# Changing a minibinder against a lipocalin-like protein

The target is a lipocalin-like domain-containing protein from Spirosomataceae.

Target sequence: MKTMVLLVGLLGTLPGLSQSLVGTWKRTGTLINYQSGKTDDVQAMMTKSMPCTANITYEFTGNGLLKTKIPADCQQMMSAMAKLYADTRYSTSGNQITVVSPDPKLSPNSTYTYSVTGNTLIMTLTYADQPKMPNPTKAKTMVLTYQRQ

Starting binder sequence: QKVKKIILTAEKDDDDDDDFEFELDIDDDDDIKIIMTIRFDDDENKIIITFTFYYDDDDDDDEDDIEKKLLRRAMNYLRLLNADGDFDVTIED

Backbone model:
Amino acid sequence: MKTMVLLVGLLGTLPGLSQSLVGTWKRTGTLINYQSGKTDDVQAMMTKSMPCTANITYEFTGNGLLKTKIPADCQQMMSAMAKLYADTRYSTSGNQITVVSPDPKLSPNSTYTYSVTGNTLIMTLTYADQPKMPNPTKAKTMVLTYQRQ
Amino acid sequence: QKVKKIILTAEKDDDDDDDFEFELDIDDDDDIKIIMTIRFDDDENKIIITFTFYYDDDDDDDEDDIEKKLLRRAMNYLRLLNADGDFDVTIED
Repeated sequence: MKTMVLLVGLLGTLPGLSQSLVGTWKRTGTLINYQSGKTDDVQAMMTKSMPCTANITYEFTGNGLLKTKIPADCQQMMSAMAKLYADTRYSTSGNQITVVSPDPKLSPNSTYTYSVTGNTLIMTLTYADQPKMPNPTKAKTMVLTYQRQ
Repeated sequence: QKVKKIILTAEKDDDDDDDFEFELDIDDDDDIKIIMTIRFDDDENKIIITFTFYYDDDDDDDEDDIEKKLLRRAMNYLRLLNADGDFDVTIED
């Protein structure tokens, strides 16, 4: 009895195909909200300091890879960091996305609450939920905003 | 002009890196010049990220407030670069 019932149930419960994370994105916002109530707009600070970073792209593939493409005019600086991005993986469960780095001591594994609304992806890291993540500046949340390319 | 260094050191678990060092000038922000250096030390299995801040002395600023402000700036660049790992932090003049 397991084959036909399972297949019908699986077809009837396929999750949100209209809200696909899969695709290529640019990060347009990085906000750090502190426990003190302060907010830093980190994306604006980096784009002012290093304008080429506005053209970095992030591809979530259908097979669980997160590919970071660094534009040529950022390559001199970013080539040292390329190893942190090379084998990054992701997985989803409900409204959560977990990003897994090949070297978690340098780039910690992290779990975000995420949503896709049209062409906008929002990922929120809540530091209280990630006690192993270093937090020397007492951040409360980090909110990443992406636009589909 | 005053100088502070924030030195972040972490153990790397990959031994296929050669020793190398990059130095990058980051544009001034709020009248602060920032030089970020990334060094891979294969002999000691370490990555060392150094932020060197050049800034004008504000006579009213507390030294602890300046250090907190600069650490916050350095950590924000690491977060944007997705390199906010478990670093040992040293602050030098």

All structures and effects on binding described here are computed rather than measured.

## Trial 1: D27Y

With D27Y, predicted binding is about equal to that of the template, the best design so far, which here is the starting binder. The loop aspartate only grazes the target's K48 and S49, while tyrosine rests against S49. A hydrogen bond to S49 also passes from binder Y77 to I26, so contacts seem mostly rearranged. The change is not kept.

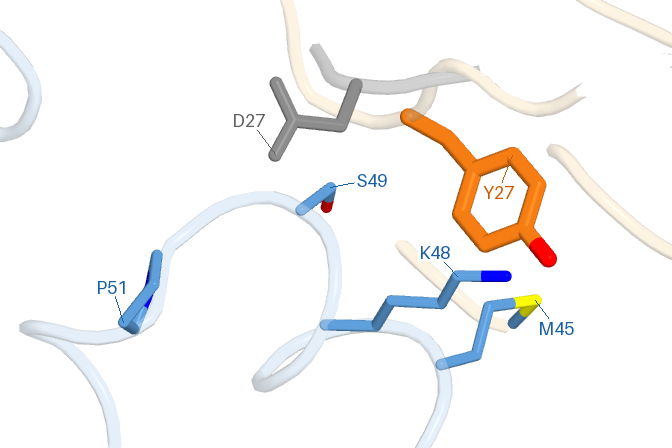
D27Y, with the old side chain in gray, the new one in orange, and target M45, K48, S49 and P51 in blue. Throughout, dashed lines are the polar contacts of just the one model drawn; the text goes by what most predictions agree on, which may be fewer bonds.

## Trial 2: I38W

The binder with I38W should bind about as tightly as the template. On the third strand, isoleucine contacts target A80 and M81, whereas the larger tryptophan reaches M81, L84 and L106. Two hydrogen bonds appear elsewhere, but backbone bonds to target S107 and K105 disappear, which may offset the wider packing. I38 stays.

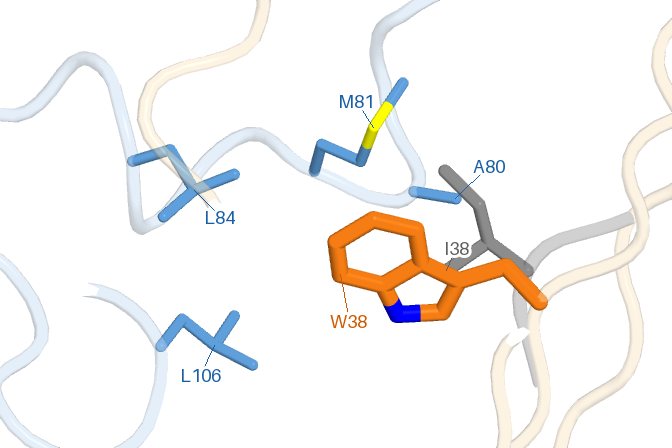
I38W beside target A80, M81, L84 and L106.

## Trial 3: G85N

According to the prediction, G85N likely weakens binding. This loop glycine makes a backbone-to-backbone hydrogen bond with target L106; asparagine loses it and merely brushes target P134. Binder N82 and D86 also lose hydrogen bonds to target S107 and K105, and binder D16 loses its salt bridge to target K83. Glycine allows backbone shapes that other residues find costly, and this loop may need one. G85 is retained.

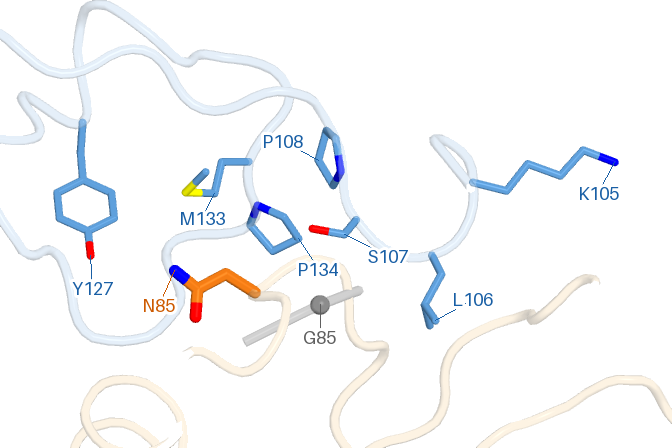
G85N with target K105, L106, S107, P108 and P134.

## Trial 4: L24I/D27L/I47L

After L24I/D27L/I47L, modelled binding remains comparable. Binder position 24, on the second strand, trades target M77 for another methionine, M50. Leucine at 27 hardly reaches target S49, and position 47, on the fourth strand, keeps its contact with target L106. Little new packing results, and the template stands.

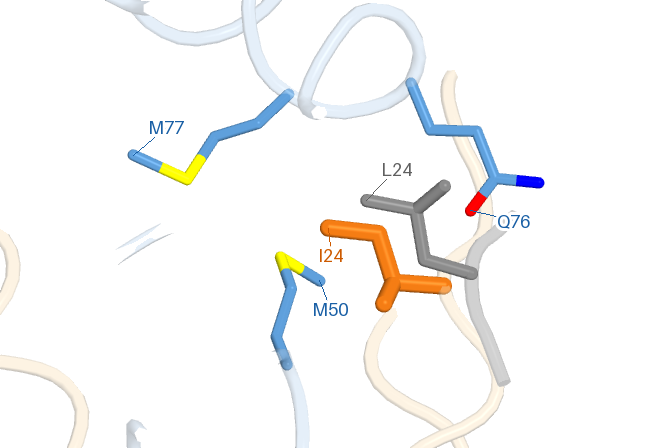
L24I near target M50, Q76 and M77.

## Trial 5: D29F

Once D29F is in the sequence, affinity is expected to be about the same. The loop aspartate has only a glancing contact with target K48, while phenylalanine settles against target M45. An aromatic ring suits methionine, so the contacts alone do not explain the lack of gain. The change is dropped.

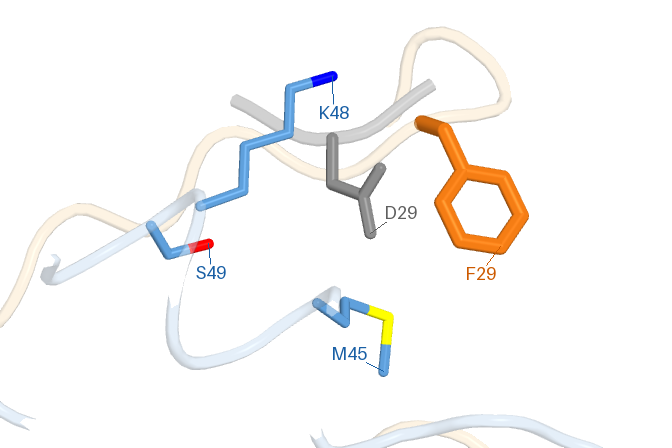
D29F alongside target M45, K48 and S49.

## Trial 6: D27N

The computed interface with D27N is about as good as the template's. Asparagine removes the charge but keeps the size, and it still only skims target S49. Binder R79 also loses contact with target I32. With tyrosine, leucine and asparagine all appearing in neutral trials, position 27 looks tolerant. D27 remains.

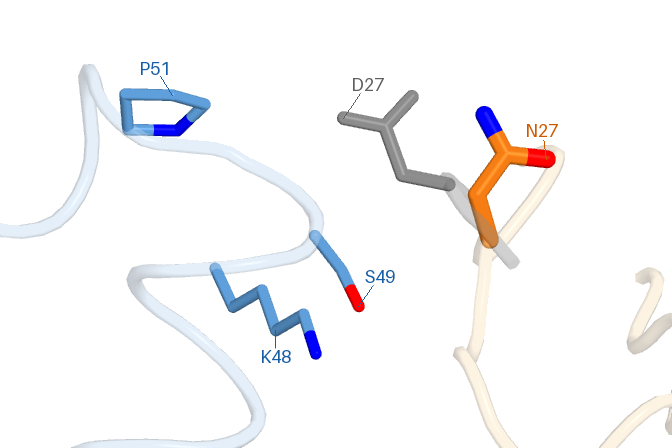
D27N next to target K48, S49 and P51.

## Trial 7: L80W

The binder with L80W is predicted to bind more tightly than the template. Leucine on the binder's helix sits among target T30, V42, Q43 and M46. Tryptophan stays in touch with all four, now hydrogen bonding to Q43, and extends to target R27, T53 and I56, with a backbone hydrogen bond to R27. Next door, binder R79 gains a hydrogen bond to target N135, although the salt bridge from binder D16 to target K83 is lost.

Leucine probably underfills this pocket, and the indole ring offers both more surface and a hydrogen bond donor. This design becomes the template.

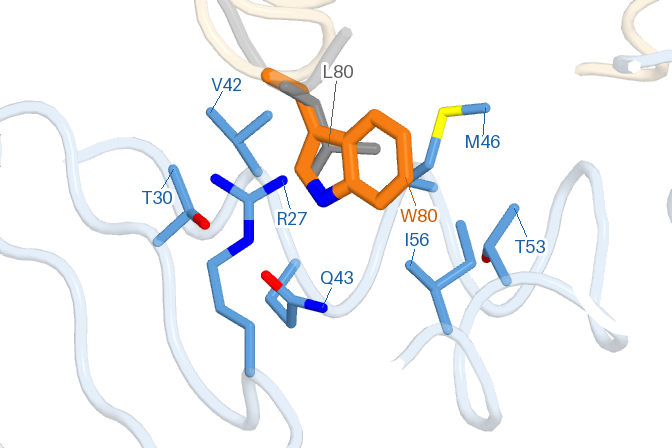
L80W among target R27, T30, V42, Q43, M46, T53 and I56.

## Trial 8: F40Y

As modelled, F40Y likely has no real effect on binding. In the current template, this third-strand phenylalanine scarcely meets target D103 and L106, and tyrosine makes no consistent target contact. The added hydroxyl apparently finds no partner across the interface, and F40 stays.

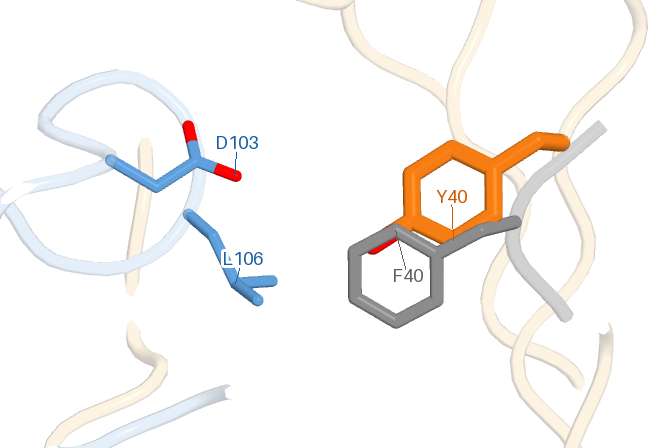
F40Y with target D103 and L106.

## Trial 9: F20W/D31G/N76D

Predicted binding improves after F20W/D31G/N76D. On the second strand, tryptophan at 20 covers target A80 and K83 as phenylalanine does. Loop position 31 has no lasting target contact in either form. On the helix, aspartate at 76 keeps the hydrogen bond to target Y34 and the contact with V42, and exchanges M45 for I32. It also gives up a hydrogen bond to target D40 and puts a like charge beside it, normally a penalty.

Binder R72, which pairs with target D40, may soften that repulsion, and a new contact between binder L71 and target T137 may help. Still, the contacts offer no clear explanation, and no single change can take the credit. All three enter the template.

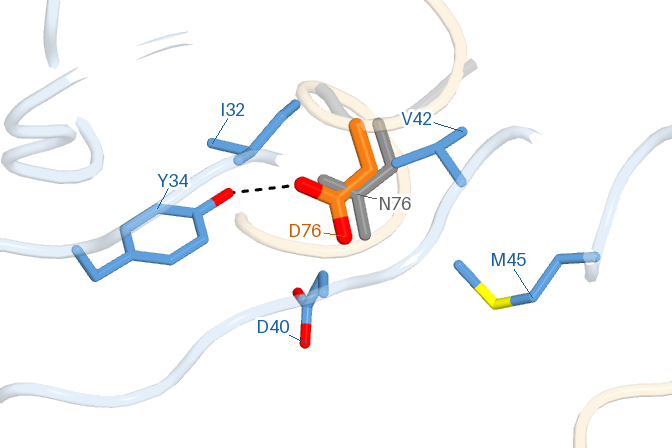
N76D facing target I32, Y34, D40, V42 and M45.

## Trial 10: E23R/D86S/F87Y

With E23R/D86S/F87Y in place, expected affinity is essentially unchanged. Strand position 23 stays at the margin despite its reversed charge, brushing target M77 instead of Q76. In the loop after the helix, serine at 86 preserves the backbone hydrogen bond with target K105, and tyrosine at 87 preserves the packing against target L106. A bond between backbones can survive a new side chain if the loop holds its shape. None of these changes is kept.

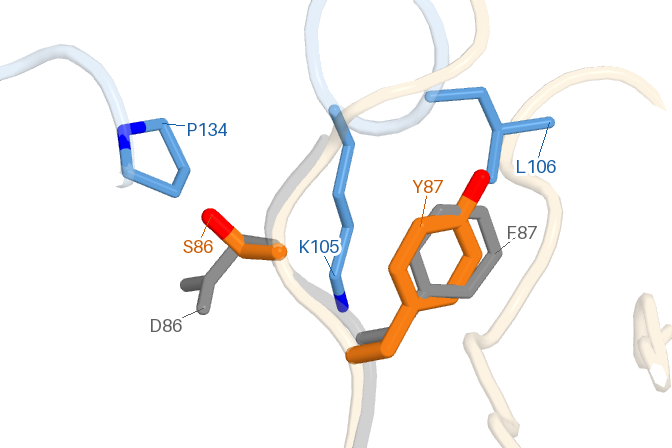
D86S/F87Y beside target K105, L106 and P134.

## Trial 11: L81F

For L81F, computed binding is roughly level with the template's. Both helix residues touch target M81 and make a backbone hydrogen bond to target Y85. Phenylalanine adds target M46 and M78, but binder Y77 loses target V42 and binder W80 loses target M77. The larger ring may gain its contacts at its neighbours' expense. L81 remains.

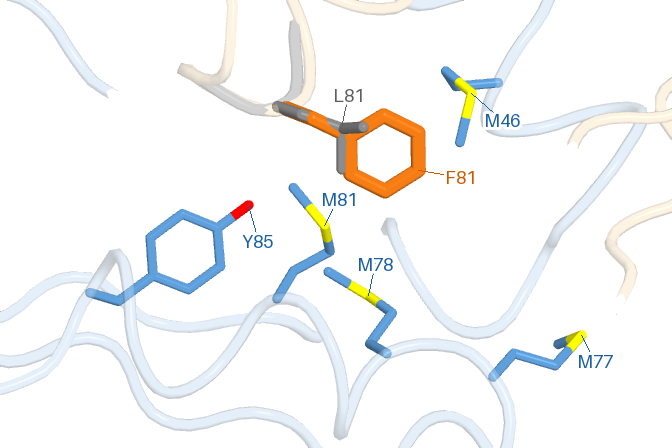
L81F amid target M46, M77, M78, M81 and Y85.

## Trial 12: R72A/D76Y/Y77F

The binder with R72A/D76Y/Y77F is expected to bind far more weakly than the template. All three changes lie on the helix. Alanine at 72 loses arginine's salt bridge to target D40 and its packing against target Y34. Tyrosine at 76 hydrogen bonds to D40 but gives up the bond to Y34 and the contact with target I32. Phenylalanine at 77 holds target M45 and M46 but releases V42. Binder R73 loses its own salt bridge to D40 as well.

Losing two salt bridges and both of these links to Y34 is a plausible cause, though the three effects cannot be separated. The template is left as it is.

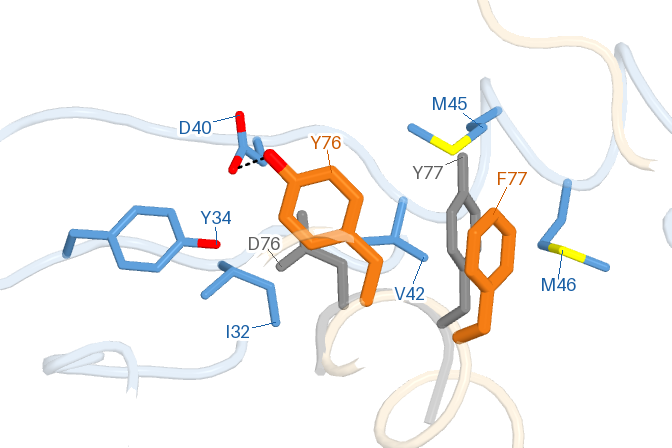
D76Y/Y77F with target I32, Y34, D40, V42, M45 and M46.

## Trial 13: I47T

Going by the prediction, I47T likely makes little difference to binding. Threonine is smaller and more polar than isoleucine, yet it still lies against target L106. Leucine does the same in trial 4, suggesting that this strand contact is undemanding. I47 stays.

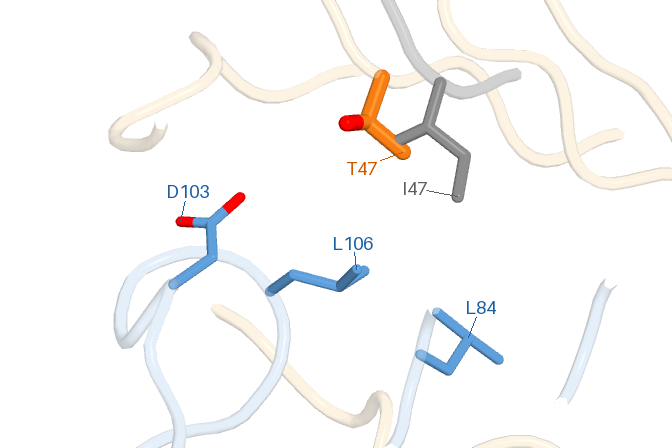
I47T near target L84, D103 and L106.

## Trial 14: L24F

Modelled binding remains comparable after L24F. Leucine and phenylalanine both meet target M46 and M50, so the extra bulk finds no new partner, while binder W20 loses contact with target K83. Flexible methionines may accommodate either shape. The change is not carried forward.

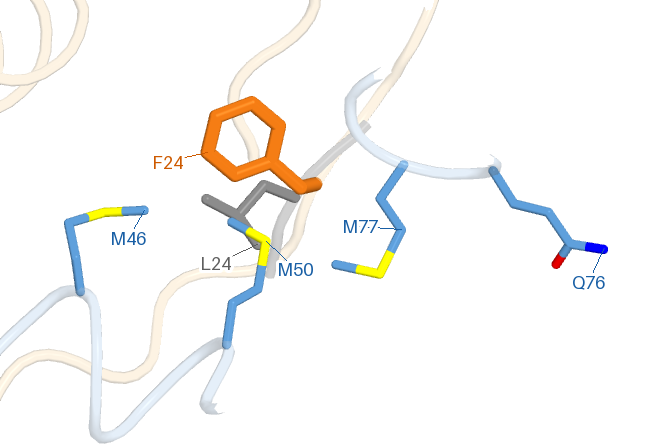
L24F beside target M46, M50, Q76 and M77.

## Trial 15: I26L

Once I26L is introduced, predicted affinity is much the same. Isoleucine on the second strand leans on target S49, whereas leucine only grazes S49 and M46. Nearby packing shifts in both directions, perhaps cancelling out. I26 is retained.

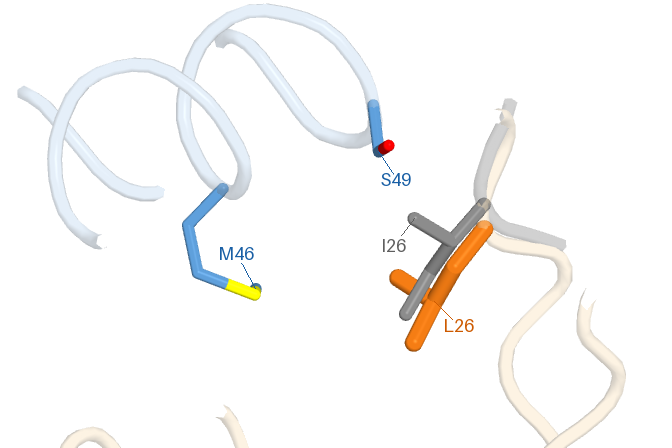
I26L next to target M46 and S49.

## Trial 16: K12L

With K12L, computed binding is better than the template's. The loop lysine hardly engages target D103 and L106, while leucine packs against target K83 and L106. A nonpolar side chain plausibly suits L106 and the hydrocarbon stem of K83, and it avoids a second positive charge near that lysine. Binder W20, D27 and I38 also gain contacts with target S79, K48 and A80, respectively, though binder D76 loses target I32 and binder W80 loses target I56. The change is kept.

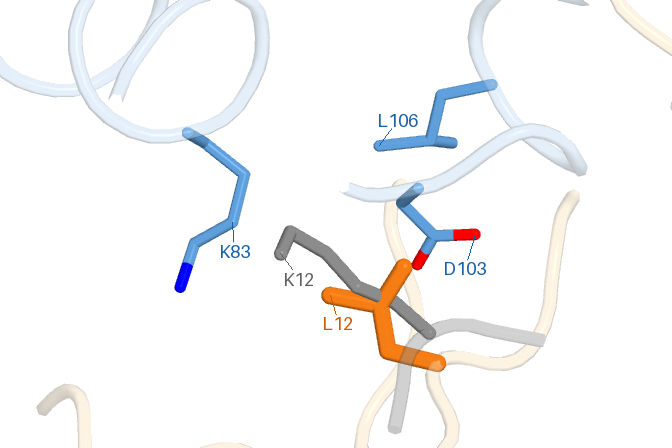
K12L with target K83, D103 and L106.

## The design with K12L/F20W/D31G/N76D/L80W

The best design overall carries the changes from trials 7, 9 and 16. It is predicted to bind far better than the starting binder, and its interface is modelled with confidence.

Final binder sequence: QKVKKIILTAELDDDDDDDWEFELDIDDDDGIKIIMTIRFDDDENKIIITFTFYYDDDDDDDEDDIEKKLLRRAMDYLRWLNADGDFDVTIED

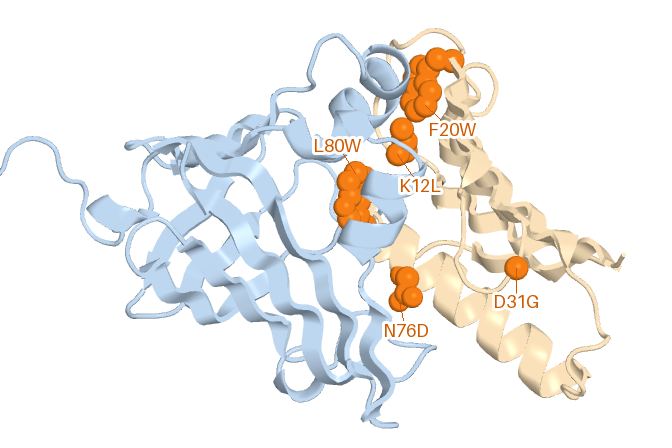
The whole final complex, with the target in pale blue, the binder in pale orange and the side chains that differ from the start as orange spheres.

## What this target wants from a binder

The predictions favor a helix with a large aromatic anchor at binder position 80, where tryptophan packs among target R27, T30, V42, M46 and T53 and hydrogen bonds to Q43. Polar helix residues support it. Binder R72 and R73 pair with target D40, binder D76 bonds to target Y34, and binder R79, never varied, bonds to target Y34, Y127, N135 and T137. Binder Y77 covers target V42, M45 and M46. D76 is favored only as part of a set with W20 and G31.

Beyond the helix, the predictions favor glycine at binder position 85, in a loop whose backbone pairs with target K105 and L106, and leucine over lysine at binder position 12. The binder's second strand supplies hydrophobic side chains: W20 lies over target A80 and K83, while F22 and L24 meet the target's methionines.

The changes to avoid are asparagine at binder position 85 and the combined replacement of binder R72, D76 and Y77, both of which break polar contacts and lower predicted binding. Extra bulk alone is not enough, since larger aromatics at binder positions 24, 27, 29, 38 and 81 bring no clear predicted gain. Size seems to pay where the target has room and chemistry to match it.